Designing a minibinder against a thioredoxin family protein

The site considered here, on a thioredoxin family protein from a Lentisphaerota bacterium, posed a problem of mixed chemistry. Tryptophans, tyrosines, an isoleucine and a methionine lay beside arginines and exposed loop backbone. A binder had to cover nonpolar surface while giving nearby polar groups a partner or leaving them in water. Every structure described here was computed, and every binding outcome was predicted from those models, not measured.

The target sequence, possibly one domain of the protein: MSGLVHGMKWCAAVVLLTASLGAAESAGWITNFEEAKKIAAEKKLPILMDFSGSDWCIWCQRLDSEVFAQKAFQDYAKDNLVLFLADFPMRAKQPDALKNQNRQLQSIYRVSGYPTVILVSAQGDELARTGYVRGGADAYVEHLKGLLSGRKSNAAGR

The starting binder, 73 residues long: QNEYEEMGEYILDNFDLTEEEFEFNFYGPDPDAFLDSPNGGKMTPEDYKRFKRLLKRLAKRPGYKKLKKFKFL

Predicted structure:
């Protein structure tokens, strides 16, 4: 009888821990770039950087609603991308550290307009860049796959 | 449907725009106009400033009260 009680305690603890970790990992867009790089290295995934003007840029808002908010994109991103947002609002306030990070990233990646979407390695090396593309979430997922496949093919072909 | 797309349609339907104002109102629903724009499918802070100036000019015309419902300040 005492052995069953021991086994139940261990099983319950393991289940709770795994459930909590799974929920946290599906939380969405990261805004700290050092954190995004750490997660990307751990998961061995590229980072999708969205340079956006969330409260003023119409086409950023359309990309969000037509692609990023859609199940097809979210299902793909869950296992294939670390999502990073560099936001440049005109009305919403941001902490100075976040604002300075995003300005620095904009300079490093030479971003001149929005939306700009950049695929980078876990080390921050640029793999590809894109922006708004017509066709909705399914088409956008295929577009991203093509960009990542071309980068892989180029590396192999030297 | 985002709020800016709805506002662009409202502006097109309710104001007599000059050719310059019409061209600048590429915030409408047409992705091909945006992708073919001089910025190649990018919106800049300067584009937003031009848009804000358009809104100020429109605020002096009949119909602006409905325009204010879009909360673009």
């Amino acid at each position: 009888m005492s052995g069953l009680v021991h086994g139940m305690k261990w099983c319950a603890a393991v289940v709770l821990l795994t459930a909590s970790l799974g929920a946290a990992e599906s939380a969405g867009w990261i805004t700290n770039f050092e954190e995004a790089k750490k997660i990307a290295a751990e998961k061995k995934l590229p980072i999708l950087m969205d340079f956006s003007g969330s409260d003023w840029c119409i086409w950023c808002q359309r990309l969000d609603s037509e692609v990023f908010a859609q199940k097809a994109f979210q299902d793909y991103a869950k296992d294939n991308l670390v999502l990073f947002l560099a936001d440049f609002p005109m009305r919403a306030k941001q902490p100075d550290a976040l604002k300075n990070q995003n300005r620095q990233l904009q300079s490093i990646y030479r971003v001149s307009g929005y939306p700009t979407v950049i695929l980078v390695s876990a080390q921050g090396d640029e793999l590809a860049r894109t922006g708004y593309v017509r066709g909705g979430a399914d088409a956008y997922v295929e577009h991203l796959k093509g960009l990542l496949s071309g980068r892989k093919s180029n590396a192999a072909g030297r | 449907q985002n709020e800016y797309e709805e506002m662009g349609e409202y502006i097109l339907d309710n104001f007599d725009l000059t050719e310059e104002e019409f061209e600048f109102n590429f915030y409408g629903p047409d992705p091909d106009a945006f992708l073919d724009s001089p910025n190649g499918g990018k919106m800049t802070p300067e584009d937003y400033k031009r848009f804000k100036r358009l809104l100020k000019r429109l605020a002096k015309r009949p119909g602006y009260k409905k325009l204010k419902k879009f909360k673009f300040l």

In the starting model, the binder's Tyr4 lay against target Ile58, and its Glu5 and Pro29 backbone engaged target Arg62. The binder's Pro31 and Phe34 covered target Trp59, its Asp32 paired with target Arg134, and its Leu35 met target Tyr132. A binder loop carrying Lys42 and Met43 reached target Trp56, Cys57, Gly113 and Tyr114, while the binder's Pro45 and Tyr48 rested on target Trp56 and Met90.

1. The complex with the binder bearing P29F/K49R was predicted to be tighter than with the starting design. In the binder's second helix, Phe29 kept the proline's backbone hydrogen bond to target Arg62. Position 49, in the fourth helix, made no lasting target contact as either lysine or arginine. The contacts did not explain the gain, and neither mutation could be credited alone. Both were carried forward in the new running best.

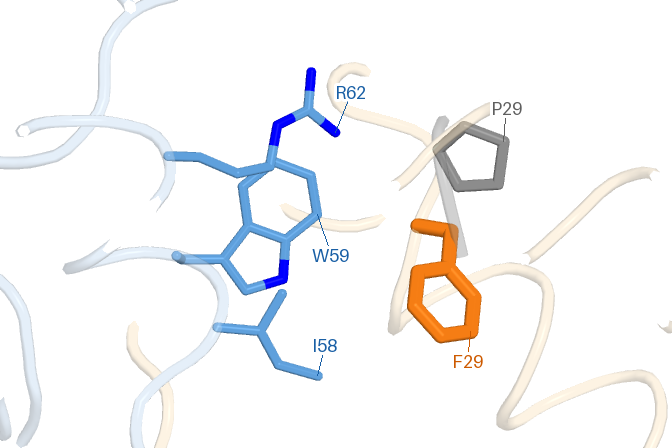
P29F near target Ile58, Trp59 and Arg62, with the old side chain gray, the new one orange and the target's residues blue. Dashes in these pictures mark polar contacts in a single prediction; the text goes by what most predictions agree on, which may be fewer bonds.

2. The predicted effect of D30L/D32E was to reduce binding sharply relative to the running best. The binder's loop residue Asp30 had only grazed target Trp59, while its Asp32, in the third helix, had formed a salt bridge with target Arg134. The variant could not be placed reliably on the target. Glutamate keeps the charge but reaches farther, and leucine removes a charge, so either might have disturbed the local geometry.

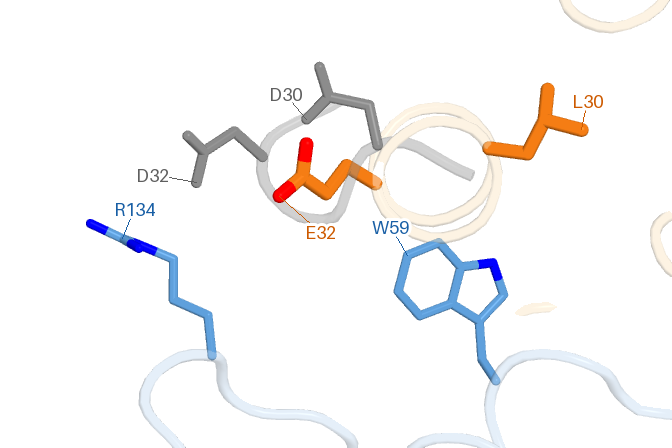
D30L/D32E laid onto the earlier design's pose, with target Trp59 and Arg134.

3. Owing to F29Y/D30E, the modelled complex weakened. The binder's Tyr29 lacked the backbone hydrogen bond to target Arg62, and its Glu30 lost the aspartate's faint contact with target Trp59. Farther away, binder Leu35 gained contact with target Arg134, and binder Lys42 left target Gly113. Two conservative mutations thus appeared to have shifted how the binder sat.

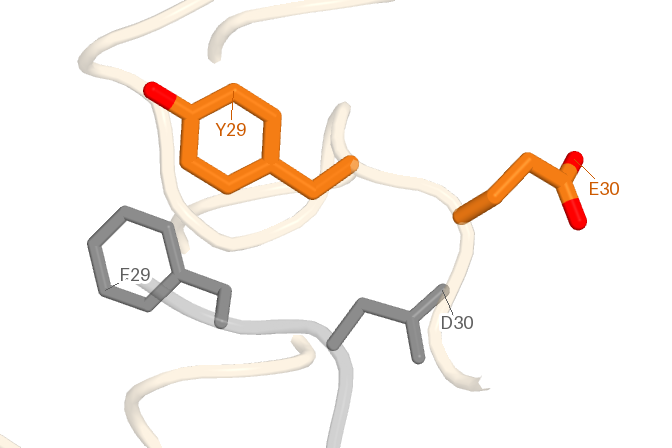
F29Y/D30E with the old binder laid onto the new pose and no target residue close enough to draw.

4. With F34V/Y48F included, the binder was expected to fall far short of the running best. Its Phe34, in the third helix, had lain against target Trp59 and Tyr132. Its Tyr48, in the fourth, had covered target Trp56 and Met90 and hydrogen-bonded to target Arg91. No dependable complex emerged. The loss of a ring at one position or a hydroxyl at the other could have been responsible.

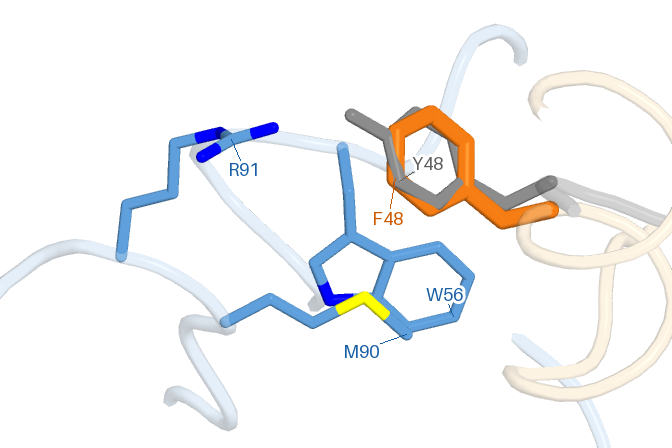
Y48F with target Trp56, Met90 and Arg91.

5. For the Y4F variant, predicted affinity stayed about level with the running best. In the binder's first helix, Tyr4 had leaned on target Ile58 and Arg62; phenylalanine kept these contacts and also touched target Gln61. The ring seemed sufficient in this setting without its hydroxyl, but the mutation was not retained.

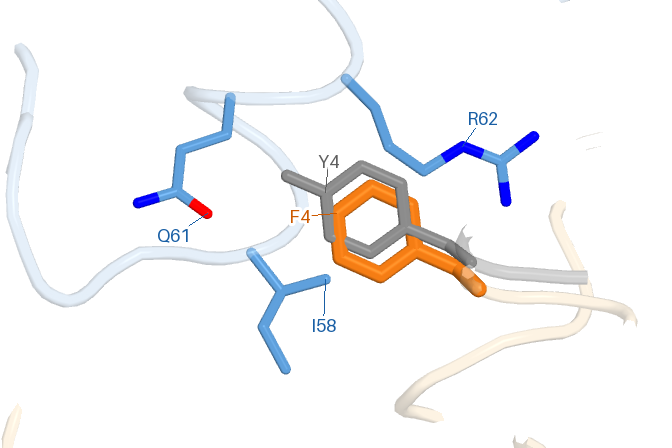
Y4F with target Ile58, Gln61 and Arg62.

6. The complex with the binder bearing E20D/F29P was predicted to be far looser than with the running best. In the binder's second helix, Glu20 had made no persistent target contact, whereas the Phe29 backbone had bonded to target Arg62. The variant had no well-defined placement. Proline had made that same bond in the starting design, so the contacts left the size of the drop unexplained.

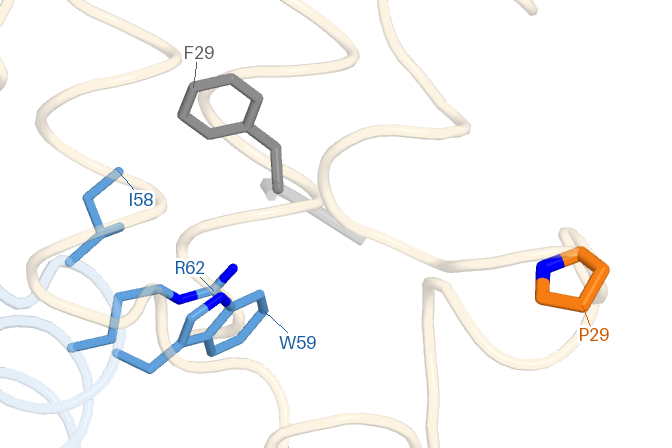
F29P laid onto the earlier design's pose, with target Ile58, Trp59 and Arg62.

7. What T44Q did to computed binding was essentially nothing. The binder's loop residue Thr44 had brushed target Trp56, Ser112 and Gly113, and the longer glutamine formed a hydrogen bond to the backbone of target Ser112. Such a bond replaces bonds to water, which may be why it brought no net benefit. Threonine stayed.

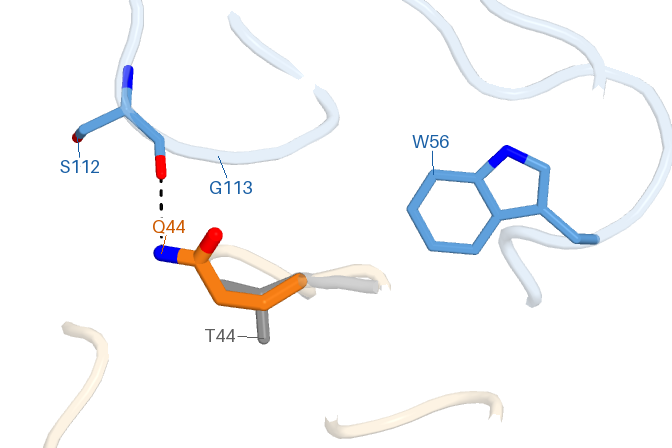
T44Q with target Trp56, Ser112 and Gly113.

8. Owing to Y48M/F51H, the complex was predicted to weaken. In the binder's fourth helix, Met48 still covered target Trp56 and Met90 but lacked the tyrosine's hydrogen bond to target Arg91. The binder's more polar His51 gave up the phenylalanine's contact with target Ile58. Either loss, or both, could have accounted for the decline.

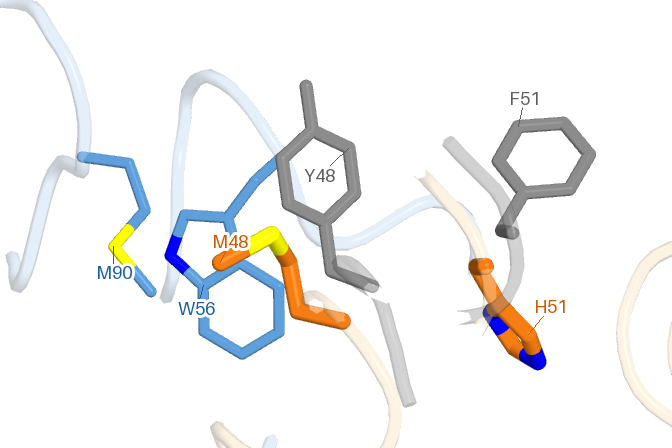
Y48M/F51H with the old binder laid onto the new pose, beside target Trp56 and Met90.

9. With F34I included, the binder was expected to underperform the running best by a wide margin. Its Ile34 still touched target Trp59 and Tyr132, as the phenylalanine had, but its Phe29 lost the backbone bond to target Arg62 and gained contact with target Ile58. This single mutation suggested that hydrophobicity was not enough: a branched side chain probably seated the binder differently from a flat ring.

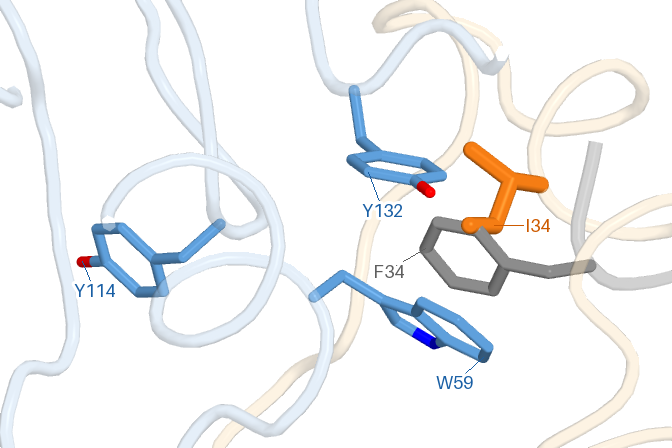
F34I with target Trp59, Tyr114 and Tyr132.

10. For the G28I/L54M variant, predicted affinity rose relative to the running best. In the binder's second helix, Ile28 preserved the glycine's backbone hydrogen bond to target Trp59 and added contact with target Ile58. Position 54, in the fourth helix, had no regular target contact before or after. Extra nonpolar burial was a plausible explanation, although neither mutation was tested alone. Both entered the running best.

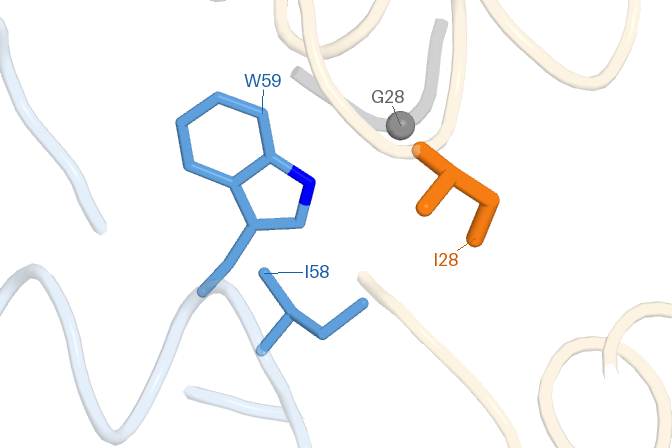
G28I with target Ile58 and Trp59.

11. The complex with the binder bearing Y48K/M54L was predicted to be much looser than with the new running best, and no clear binding arrangement was found. Lysine replaced the binder's ring over target Trp56 and Met90 and would have brought a positive charge toward target Arg91, the tyrosine's hydrogen-bond partner. That seemed the likelier cause, but the reversal at binder position 54, outside the interface, could not be excluded.

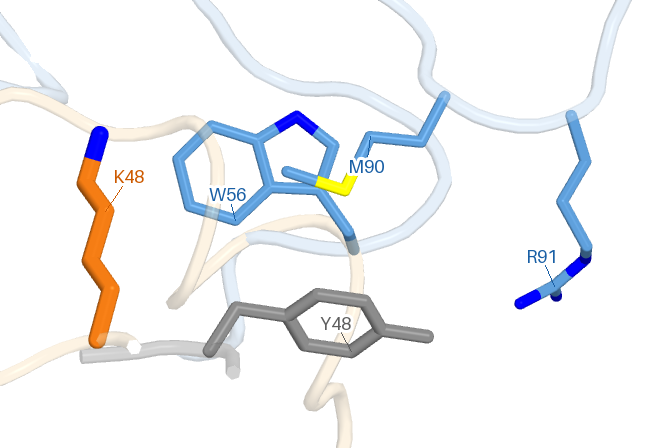
Y48K laid onto the earlier design's pose, with target Trp56, Met90 and Arg91.

12. The predicted effect of F34Y/K42Y was to reduce binding. The binder's Tyr34 lost the phenylalanine's contact with target Trp59, while its loop residue Tyr42 met target Gly113 as the lysine had. New contacts of binder Phe29 with target Ile58 and binder Pro45 with target Tyr114 did not compensate. Perhaps position 34 accommodated a hydroxyl poorly, though the bulkier residue at 42 might also have contributed.

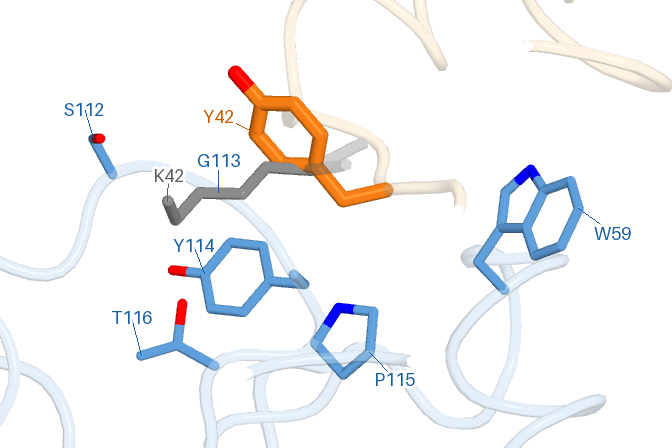
K42Y with target Trp59 and the stretch from Ser112 to Thr116.

13. Owing to L35D/Y48H, the modelled complex weakened. In the binder's third helix, Asp35 lost the leucine's nonpolar contact with target Tyr132. Binder His48 stayed on target Trp56 and Met90 without bonding to target Arg91. Target Trp59 also lost its contact with binder Phe34 and its bond to the binder's Tyr27 backbone. These losses apparently outweighed new contacts of binder Phe29 and Pro45 with target Ile58 and Tyr114, respectively.

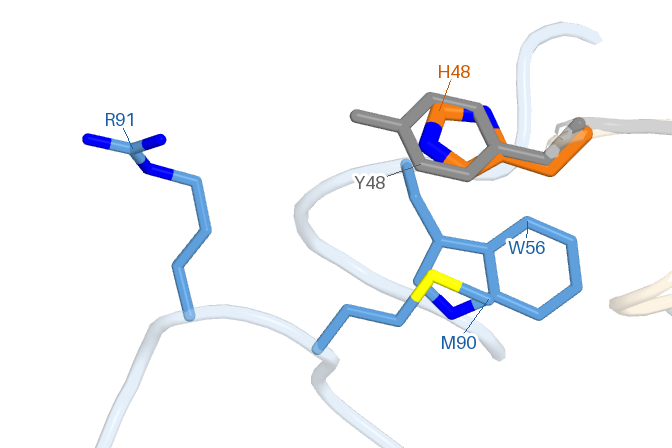
Y48H with target Trp56, Met90 and Arg91.

14. With E5F included, the binder was expected to trail far behind the running best. Its Glu5, in the first helix, had formed a salt bridge with target Arg62, and the variant found no convincing position on the target. Aromatic rings can stack against arginine, but this single mutation suggested that a ring was no substitute for the negative charge here.

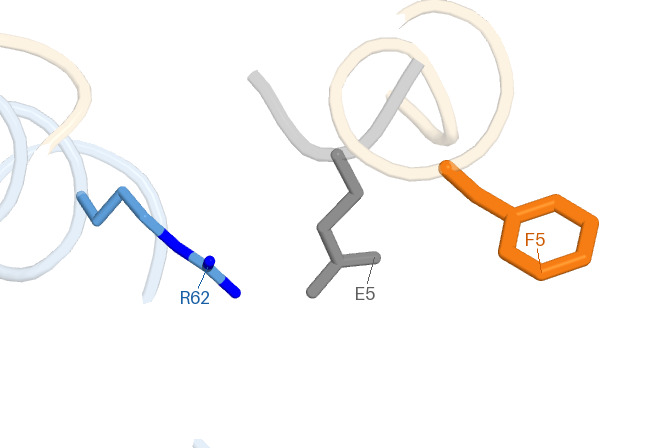
E5F laid onto the earlier design's pose, with target Arg62.

15. For the I28D/P31F variant, predicted affinity fell steeply. The binder's Ile28 had touched target Ile58 and bonded through its backbone to target Trp59, which was also covered by Pro31 of the binder's third helix. How the variant would sit remained uncertain. A charge beside nonpolar surface, or a large ring in place of compact proline, might each have spoiled the fit.

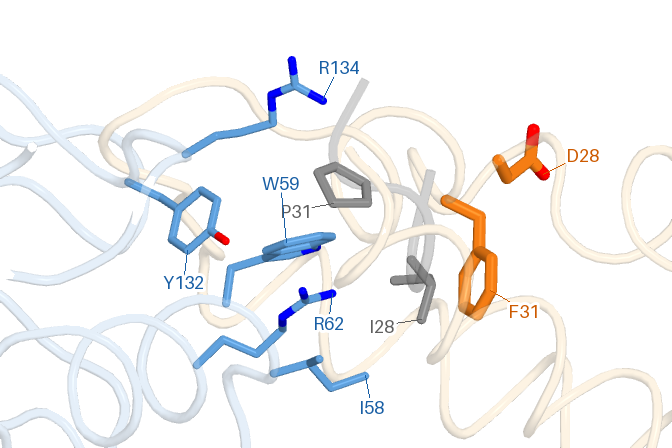
I28D/P31F laid onto the earlier design's pose, with target Ile58, Trp59, Arg62, Tyr132 and Arg134.

16. The complex with the binder bearing D32L was predicted to be about as tight as with the running best. The salt bridge from binder Asp32 to target Arg134 gave way to leucine resting against the same arginine. Exposed ion pairs often contribute little, and arginine offers a hydrocarbon stem, so the exchange was plausibly an even one. Aspartate was kept.

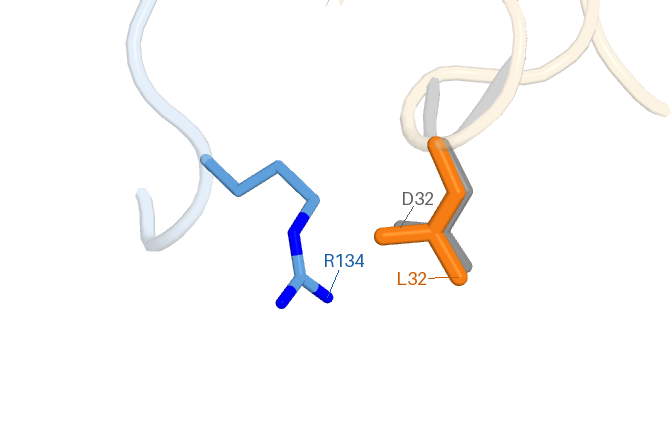
D32L with target Arg134.

17. What Y4F/L35K did to computed binding was to reduce it greatly. In this running best, binder Tyr4 had contacted target Ile58, Gln61 and Arg62 and hydrogen-bonded to that glutamine; phenylalanine kept only the isoleucine contact. Binder Lys35 lost the leucine's contact with target Tyr132, and binder Tyr27 lost its backbone bond to target Trp59. Since Y4F alone had been neutral, suspicion fell on the lysine, although that test had used an earlier binder.

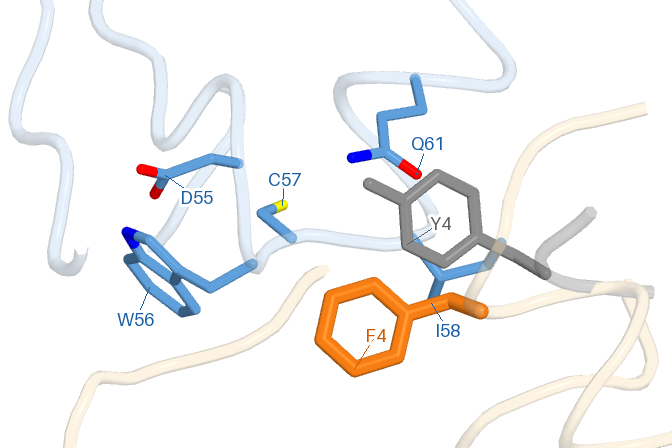
Y4F with the old binder laid onto the new pose, beside target Asp55, Trp56, Cys57, Ile58 and Gln61.

18. Owing to F22E, the complex was predicted to strengthen. Position 22, in the binder's second helix, made no sustained target contact as either residue, so the contacts gave no explanation. Glutamate might have suited an exposed position better, or complemented the site's arginines from a distance. The mutation joined the running best.

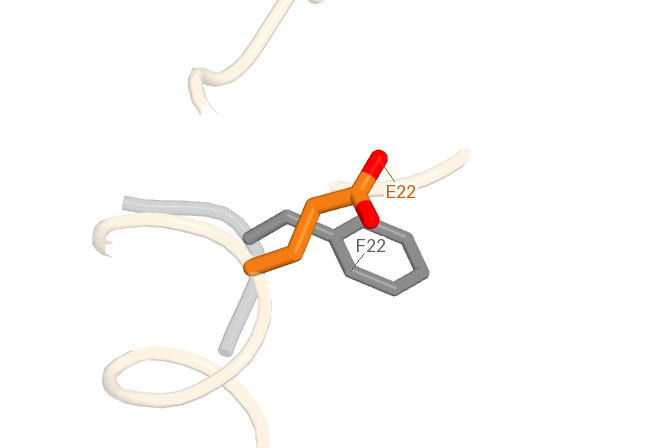
F22E, with no target residue close enough to draw.

19. With Y4F/K69N included, the binder was expected to underperform the running best severely. Its Tyr4 had rested on target Ile58 and Arg62, while its Lys69, in the fifth helix, had no stable target contact. The variant yielded no trustworthy complex. The earlier contacts did not explain so large a loss, which might have reflected an effect on the binder's fold or a greater need for the hydroxyl in this background.

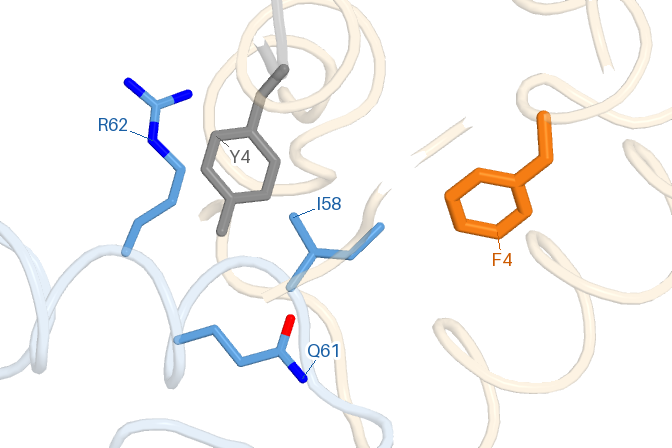
Y4F laid onto the earlier design's pose, with target Ile58, Gln61 and Arg62.

The best design overall was variant 18, which carried F22E/G28I/P29F/K49R/L54M. It was predicted to bind far better than the starting design, with a well-defined modelled interface.

Its sequence: QNEYEEMGEYILDNFDLTEEEEEFNFYIFDPDAFLDSPNGGKMTPEDYRRFKRMLKRLAKRPGYKKLKKFKFL

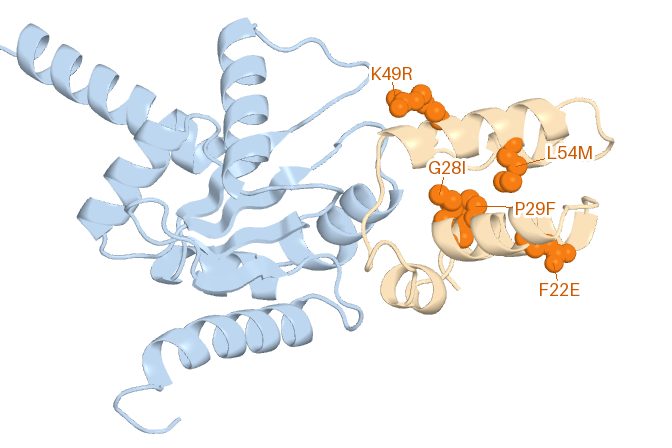
The whole final complex, with the target pale blue, the binder pale orange and the side chains that differ from the start as orange spheres.

The predictions favored a binder that fitted closely over target Trp56, Ile58 and Trp59. Target Trp59 was held by the binder's Pro31 and Phe34 and by backbone hydrogen bonds from its Tyr27 and Ile28. Phenylalanine was preferred at 34, where isoleucine alone was very costly. Isoleucine at 28 arrived with a gain, although its contact with target Ile58 did not persist in the final model, where binder Tyr4, Met43 and Phe51 covered that residue. Binder Met43 also touched target Trp56 and Cys57 and bonded backbone to backbone with target Tyr114, and binder Pro45 lay on target Trp56 and Met90, but neither was varied. Paired mutations gave less direct support for a nonpolar residue at binder position 35, against target Tyr132, and for tyrosine at 48, with its ring on target Trp56 and Met90 and a hydrogen bond to target Arg91.

Around this core, the predictions favored glutamate at binder position 5 opposite target Arg62, with the backbone of binder Phe29 bonded to the same arginine, and glutamate at 22 outside the interface. Binder positions 32 and 44 each tolerated a substitution, while removing the hydroxyl at 4 was neutral only when tried alone. The changes to avoid, on this computed evidence, were replacing the acid at 5 with a ring, reshaping the side chain at 34 and, less certainly, giving up tyrosine at 48 or placing charges at 28 or 35, where the binder faced nonpolar target surface.